Substitutions in an antibody Fv against an Actinoplanes protein

Our target was the DNA polymerase ligase N-terminal domain-containing protein from Actinoplanes.

Target sequence: MEPAFVLHDHRKPRPHFDLRLEEDGVLRSWAVPRGLPTDPARNRLAVAVPDHDLDHLTYTDADKSIADIGWWQEEDRNDKRIVFTLHGRDGSHRYALIHTDGVNWLLHRTKEQPR

Starting Fv, heavy chain (HC) and light chain (LC), each numbered sequentially: VH: QVQLVQSGAEVKKPGSSVKVSCKASGYSISKYSMHWVRQAPGQGLEWIGYIKLKKGETEYNQKFKDKATITADESTNTAYMELSSLRSEDTAVYYCARLLLAFDYWGQGTLVTVSS VL: DIQMTQSPSTLSASVGDRVTITCSASSSVELLHWYQQKPGKAPKLLIYTANMLASGVPARFSGSGSGTEFTLTISSLQPDDFATYYCHQFNGSQNTFGQGTKVEVK

Here is the predicted structure of the unmutated complex.
Amino acid sequence: MEPAFVLHDHRKPRPHFDLRLEEDGVLRSWAVPRGLPTDPARNRLAVAVPDHDLDHLTYTDADKSIADIGWWQEEDRNDKRIVFTLHGRDGSHRYALIHTDGVNWLLHRTKEQPR
Amino acid sequence: QVQLVQSGAEVKKPGSSVKVSCKASGYSISKYSMHWVRQAPGQGLEWIGYIKLKKGETEYNQKFKDKATITADESTNTAYMELSSLRSEDTAVYYCARLLLAFDYWGQGTLVTVSS
Amino acid sequence: DIQMTQSPSTLSASVGDRVTITCSASSSVELLHWYQQKPGKAPKLLIYTANMLASGVPARFSGSGSGTEFTLTISSLQPDDFATYYCHQFNGSQNTFGQGTKVEVK
């Protein structure tokens, strides 16, 4: 099985999303307050948070639900960015996470998308 | 490439115990939970329990809580399941399986036969 | 405890038939999976999270459903598809399988 991802819809402390990419049994995680971008011209903030164990891949509670889930594919990676495709419930979409400073990243929807 | 290889078939007498092994290759068993599933002859699949070795955590189907003991050894990358106080109804094929979202890799199965 | 009931228990079909197997859960299931098993072999993952095809699974297999009702469909049955099929859920601590559906030659 390819590496898994989950996008959580989380209500606390304020409404936001958490993007989690499974890699070698660990969930590398970002809080994405506004969710995944839909417009290549409008990047969104992604805040790196501590890695989570695999229990979080399917975890839900009263304040946390699964907004999307499936597998992801790395397209390119260097010191500052990860380009990847999420294959979720309603299709496949390509993004880039671009490190800017400290825990701050930008989440970008690429102009070119898989069919 | 991920592979799970189980120990060979066992023939046991009632009242004895058996320990089945499941050796993983292609990944570390400390990173994913390892599950055990049984299938009695002509019957369906029943989940027995799991181990999350990194967390030191086990969980069991209540039906098997007093029957099965699941352990693992990171240094040999091997999971184990011990069945105690064997009875004829414990005759089954026992599988190990790795969970990510679903059981993506399975061992080949180990037939345990309990007869006098 | 969540219970999973498959229907039918046994299905007789011919090559080329459209085959539909259902899985009903006693309460809502977030993540449901399907496995194929042939005699003497370990189960093989076909579909995970209701509708995602596992790697290497032919496109004639599809899954759908949510909540308590899920289906596995084989659009045009092939000789390789005569097997037993199981649905499965994991809720974070407990796993449950359906009782299985045997698809056999007519």

Every structure and effect on binding I describe came from computation, not from an experiment.

The first design was HC K31L + LC E30Q + LC G92Q. HC K31 and LC E30 had formed salt bridges with target D24 and R89, respectively, while LC G92 had no steady partner. If I had to sum up the prediction in a word, it'd be better. HC L31 only grazed the target, LC Q30 hydrogen-bonded through its backbone to target R89, and LC Q92 hydrogen-bonded to target T60. The new bonds may have helped offset the lost bridges. This became the working design.

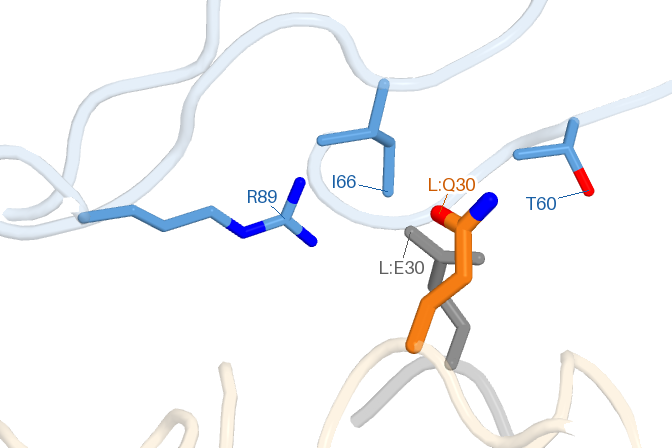
LC E30Q, with the old side chain gray, the new one orange, and target T60, I66 and R89 blue. These views use one predicted model apiece and draw its polar contacts as dashes; only those that persist from model to model count as bonds in the text.

Next came HC D104E + LC L31W. The aspartate had rested against target M1, the leucine against target T58 and I69. The predicted effect on binding: unfavorable. Both positions kept their partners and the tryptophan added target I66, but HC L101 lost target A4 and L57. Perhaps the large ring disturbed neighboring packing. Neither substitution was kept.

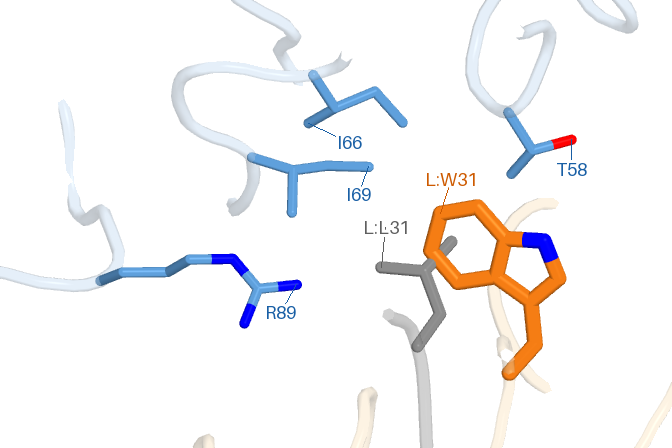
LC L31W beside target T58, I66, I69 and R89.

LC Q30W replaced the glutamine whose backbone bonded to target R89. The outcome was a predicted loss of binding, so the glutamine stayed. Tryptophan lay against target T60 and I66, but the bond vanished and the pose shifted, breaking the salt bridge from HC K52 to target D55. The ring was probably too bulky here.

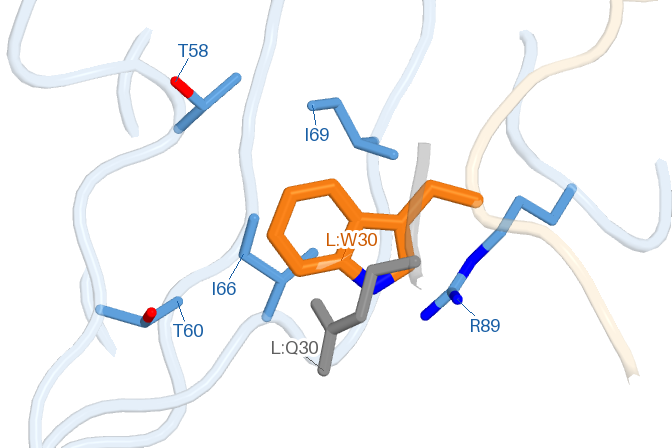
LC Q30W near target T60, I66 and R89.

In HC Y32H + HC L101I, the tyrosine had hydrogen-bonded to target E22 and touched L54, while the leucine had met target A4, L57 and I69. This variant was predicted to bind more strongly and became the working design. Histidine kept target L54, isoleucine kept target A4 and I69, and LC Q30 and LC L31 both gained target I66. I suspect the light chain settled more snugly.

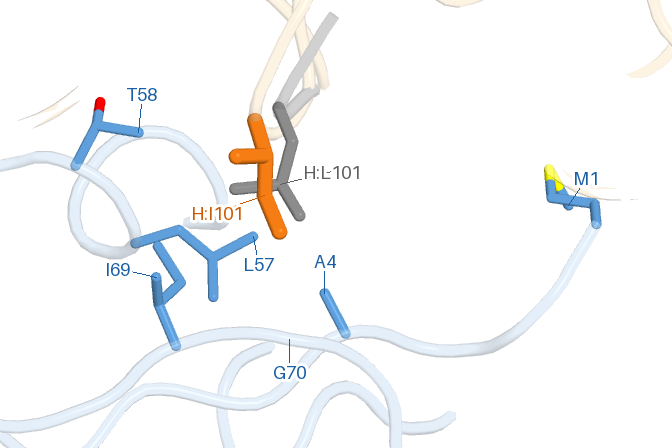
HC L101I among target A4, L57, I69 and G70.

Then came HC I101L + LC L31W + LC Y48N. HC I101 and LC L31 had shared target I69, while LC Y48 had brushed target G70 and W71. Put briefly, the prediction was much worse, and the design was dropped. No reliable pose emerged, so contacts could not explain why.

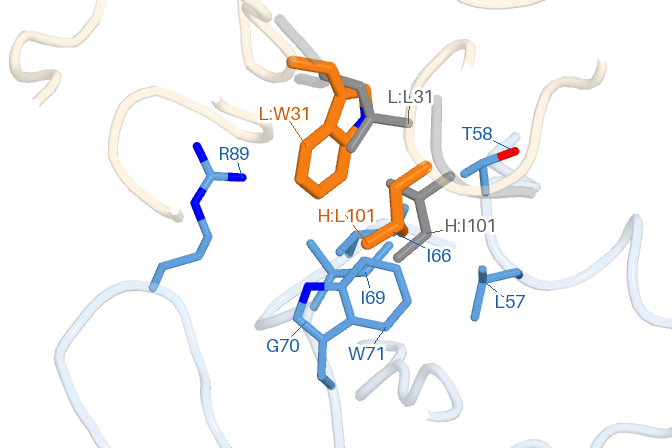
HC I101L + LC L31W with target T58, I66 and I69.

HC I101Y + LC S55W + LC Q92G changed residues that had, respectively, packed against target A4 and I69, hydrogen-bonded to target E2, and skimmed target T60 and D61. The computed verdict: strongly unfavorable. Tyrosine traded target I69 for L57, tryptophan lost the hydrogen bond, and glycine held nothing. Disrupted hydrophobic packing may have contributed, though I couldn't blame any one substitution. The working design stood.

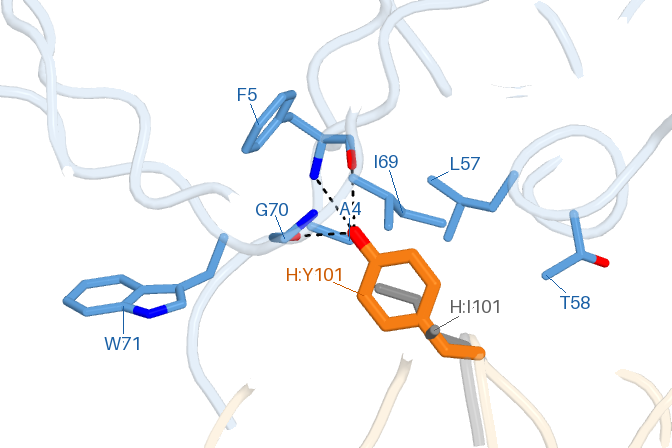
HC I101Y near target A4, L57 and I69.

Before LC Q30T + LC S55G + LC F90H, the glutamine had bonded to target I66 and R89, the serine had bonded to target E2, and the phenylalanine had covered target T58. The outcome was no real change in predicted binding, and nothing was carried forward. Histidine still covered target T58, while the other contacts faded. New hydrogen bonds from LC Q92 to target T60 may have compensated.

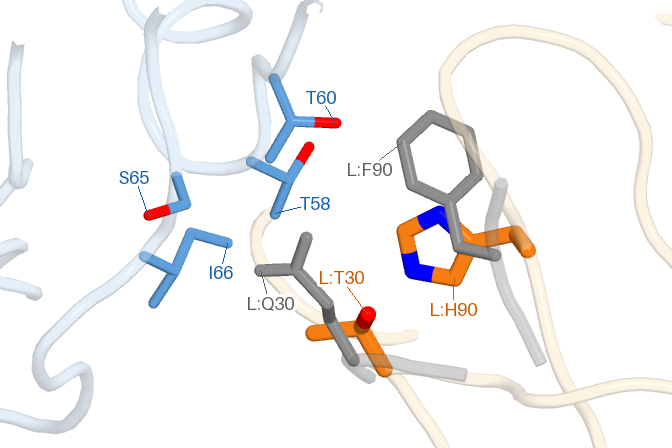
LC Q30T + LC F90H beside target T58, T60, S65 and I66.

HC L100I + LC L31G replaced two leucines, the first against target A4, L54 and L57, the second against target T58, I66 and I69. This variant was expected to bind far less strongly and was discarded. Isoleucine made only glancing contact, and glycine none that lasted. Losing nonpolar packing on both chains was the likely cause.

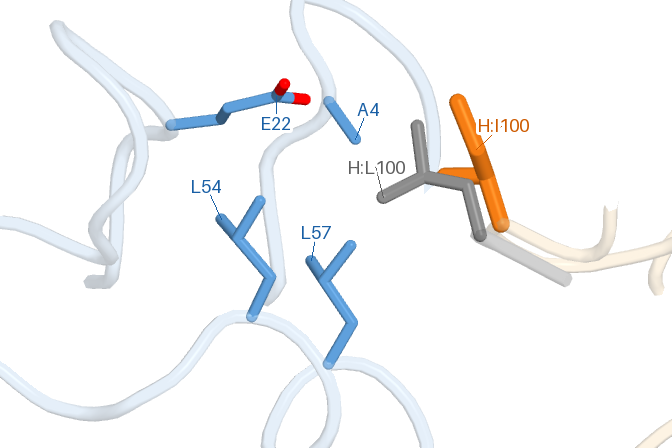
HC L100I among target A4, E22, L54 and L57.

In HC R98N + LC S55K, the arginine had no stable target partner, and the serine had hydrogen-bonded to target E2. My one word for this prediction would be neutral. Lysine made a salt bridge with that glutamate, but HC H32 and HC I101 lost some packing, possibly cancelling any benefit. The working design was unchanged.

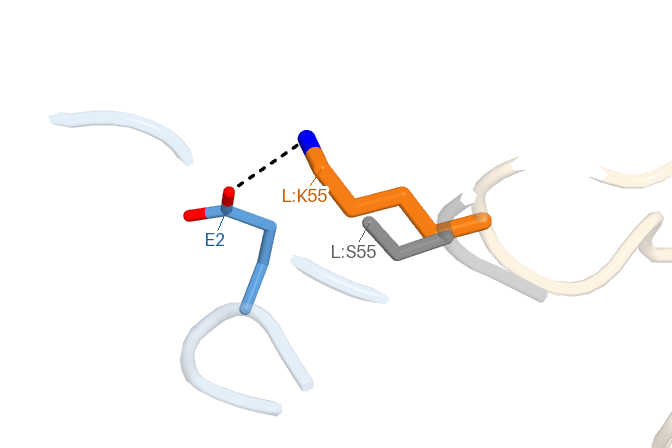
LC S55K beside target E2.

HC L100H changed only the leucine lying against target A4, L54 and L57. The modelled effect on binding: favorable. Histidine nestled against target M1, A4 and E22 and hydrogen-bonded to that glutamate. Its ring probably suited this partly polar spot because it could both pack and offer a hydrogen bond, which leucine's side chain cannot. This became the working design.

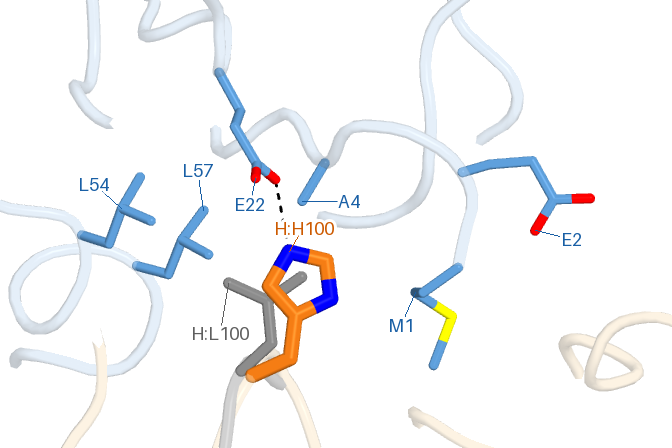
HC L100H with target M1, A4, E22, L54 and L57.

HC K55Y + HC L99E + LC T49I altered a lysine paired with target D55, a leucine grazing target T58, and a threonine against target I69. The outcome was a computed loss of binding, and none was kept. Tyrosine bonded to target D53 and isoleucine retained target I69, but the glutamate sat near target D55. Repulsion between those negative charges was a plausible cause.

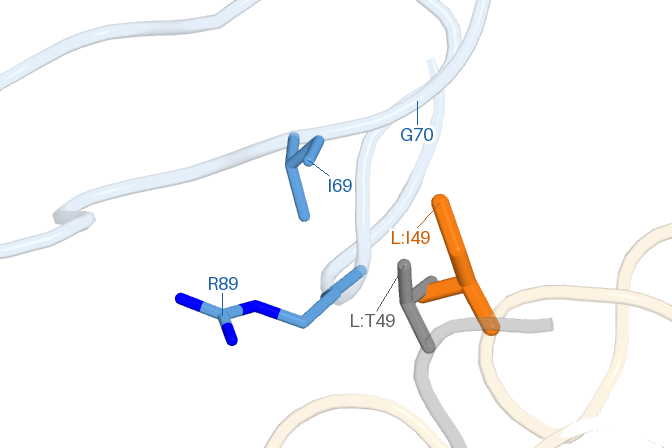
LC T49I near target I69, G70 and R89.

LC Y48F removed the hydroxyl from a framework tyrosine that lightly touched target G70 and W71. The variant was predicted to bind about as strongly and was not adopted. Phenylalanine still brushed target W71, suggesting that the hydroxyl contributed little.

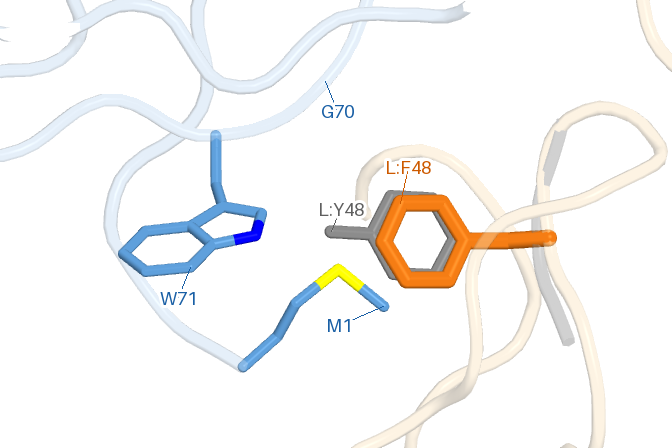
LC Y48F beside target M1, G70 and W71.

With HC Y105Q + LC Y48H + LC F90V, the first tyrosine had skimmed target M1, the second target G70 and W71, and the phenylalanine had pressed on target T58. In a word, the prediction was worse. Histidine packed against target W71, but glutamine made no steady contact and valine scarcely reached target T58, perhaps being too short. The working design stayed.

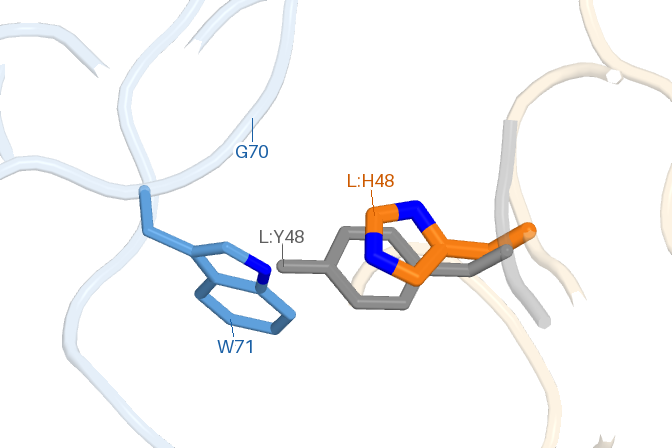
LC Y48H with target G70 and W71.

LC L31F + LC Y48S replaced the leucine spanning target T58, I66 and I69 and the tyrosine beside target W71. The predicted effect: strongly unfavorable, so both were left behind. Phenylalanine kept the leucine's partners, serine lost touch with the target, and LC Q30 lost target S65. These modest changes did not explain so large a drop.

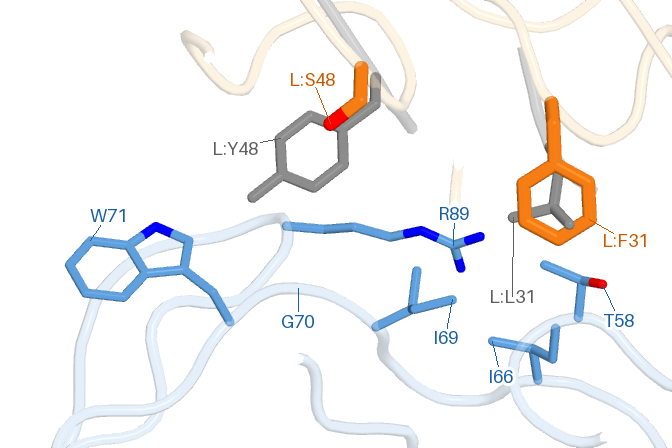
LC L31F + LC Y48S near target T58, I66, I69 and W71.

In HC K55S + LC Q30T, the lysine had paired with target D55, and the glutamine had contacted target S65, I66 and R89. The outcome was essentially unchanged predicted binding, and the working design remained. Threonine still engaged target I66 and R89. The lysine's salt bridge disappeared, but HC S33 gained a hydrogen bond to target D55, possibly making up for it.

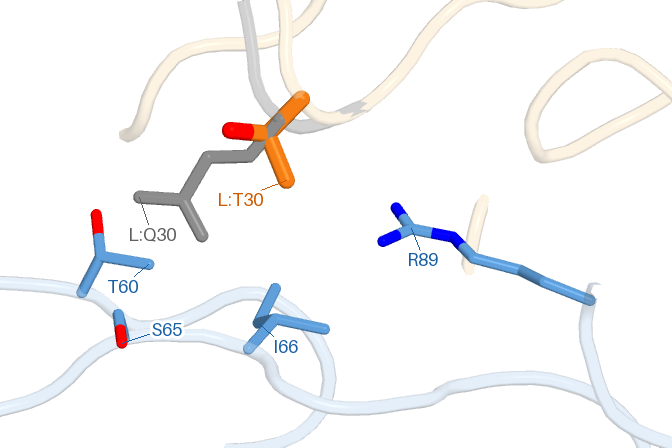
LC Q30T beside target S65, I66 and R89.

LC N51D + LC M52L changed an asparagine bonded to the backbone of target R89 and a methionine resting on target H87 and G88. This variant was expected to bind about as strongly and was not retained. Aspartate only grazed target R89 and leucine kept just G88, so the lost contacts probably mattered little.

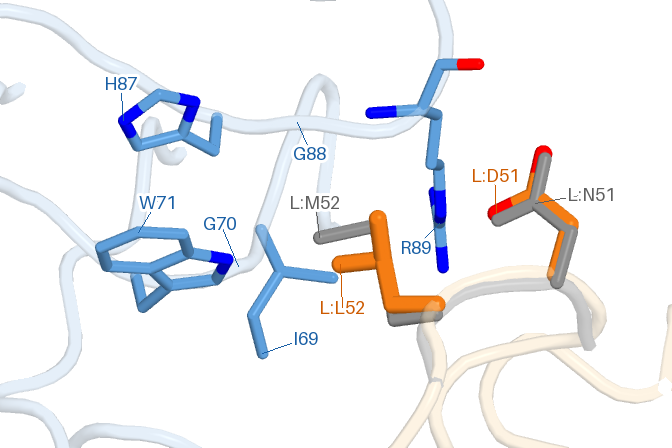
LC N51D + LC M52L near target H87, G88 and R89.

The best design overall carried HC K31L + HC Y32H + HC L100H + HC L101I + LC E30Q + LC G92Q, and its predicted binding was far better than at the start.

Final sequence: VH: QVQLVQSGAEVKKPGSSVKVSCKASGYSISLHSMHWVRQAPGQGLEWIGYIKLKKGETEYNQKFKDKATITADESTNTAYMELSSLRSEDTAVYYCARLHIAFDYWGQGTLVTVSS VL: DIQMTQSPSTLSASVGDRVTITCSASSSVQLLHWYQQKPGKAPKLLIYTANMLASGVPARFSGSGSGTEFTLTISSLQPDDFATYYCHQFNQSQNTFGQGTKVEVK

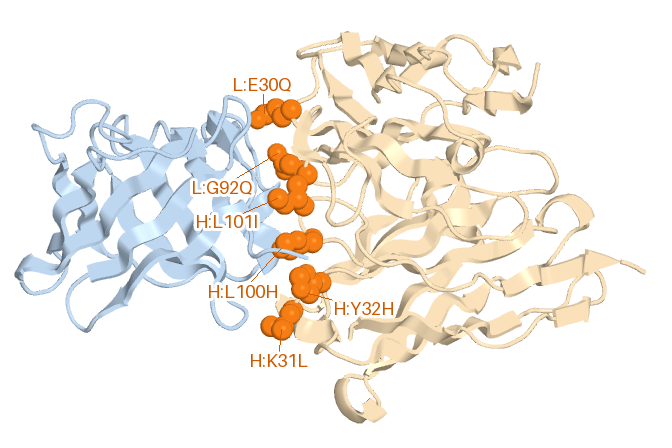
The final complex, with the target pale blue, the binder pale orange, and side chains differing from the start as orange spheres.

So what did this target want from a binder? The predictions favored medium-sized aliphatic side chains around target I69, with isoleucine at HC 101 and leucine at LC 31, although those positions only ever changed alongside others. The clearest single gain was histidine at HC 100, packing while bonding to target E22. Around that core, the favored design had HC K52, HC K54 and HC K55 facing acidic target D53 and D55, a ring at LC 90 against target T58, and glutamines at LC 30 and LC 92 bonding to the target's backbone. LC 48 accepted tyrosine or phenylalanine. The predictions argued against tryptophan at LC 30 and, less certainly because substitutions came together, against aromatics or glycine at LC 31, tyrosine at HC 101, small polar residues at LC 48, and added negative charge near target D55.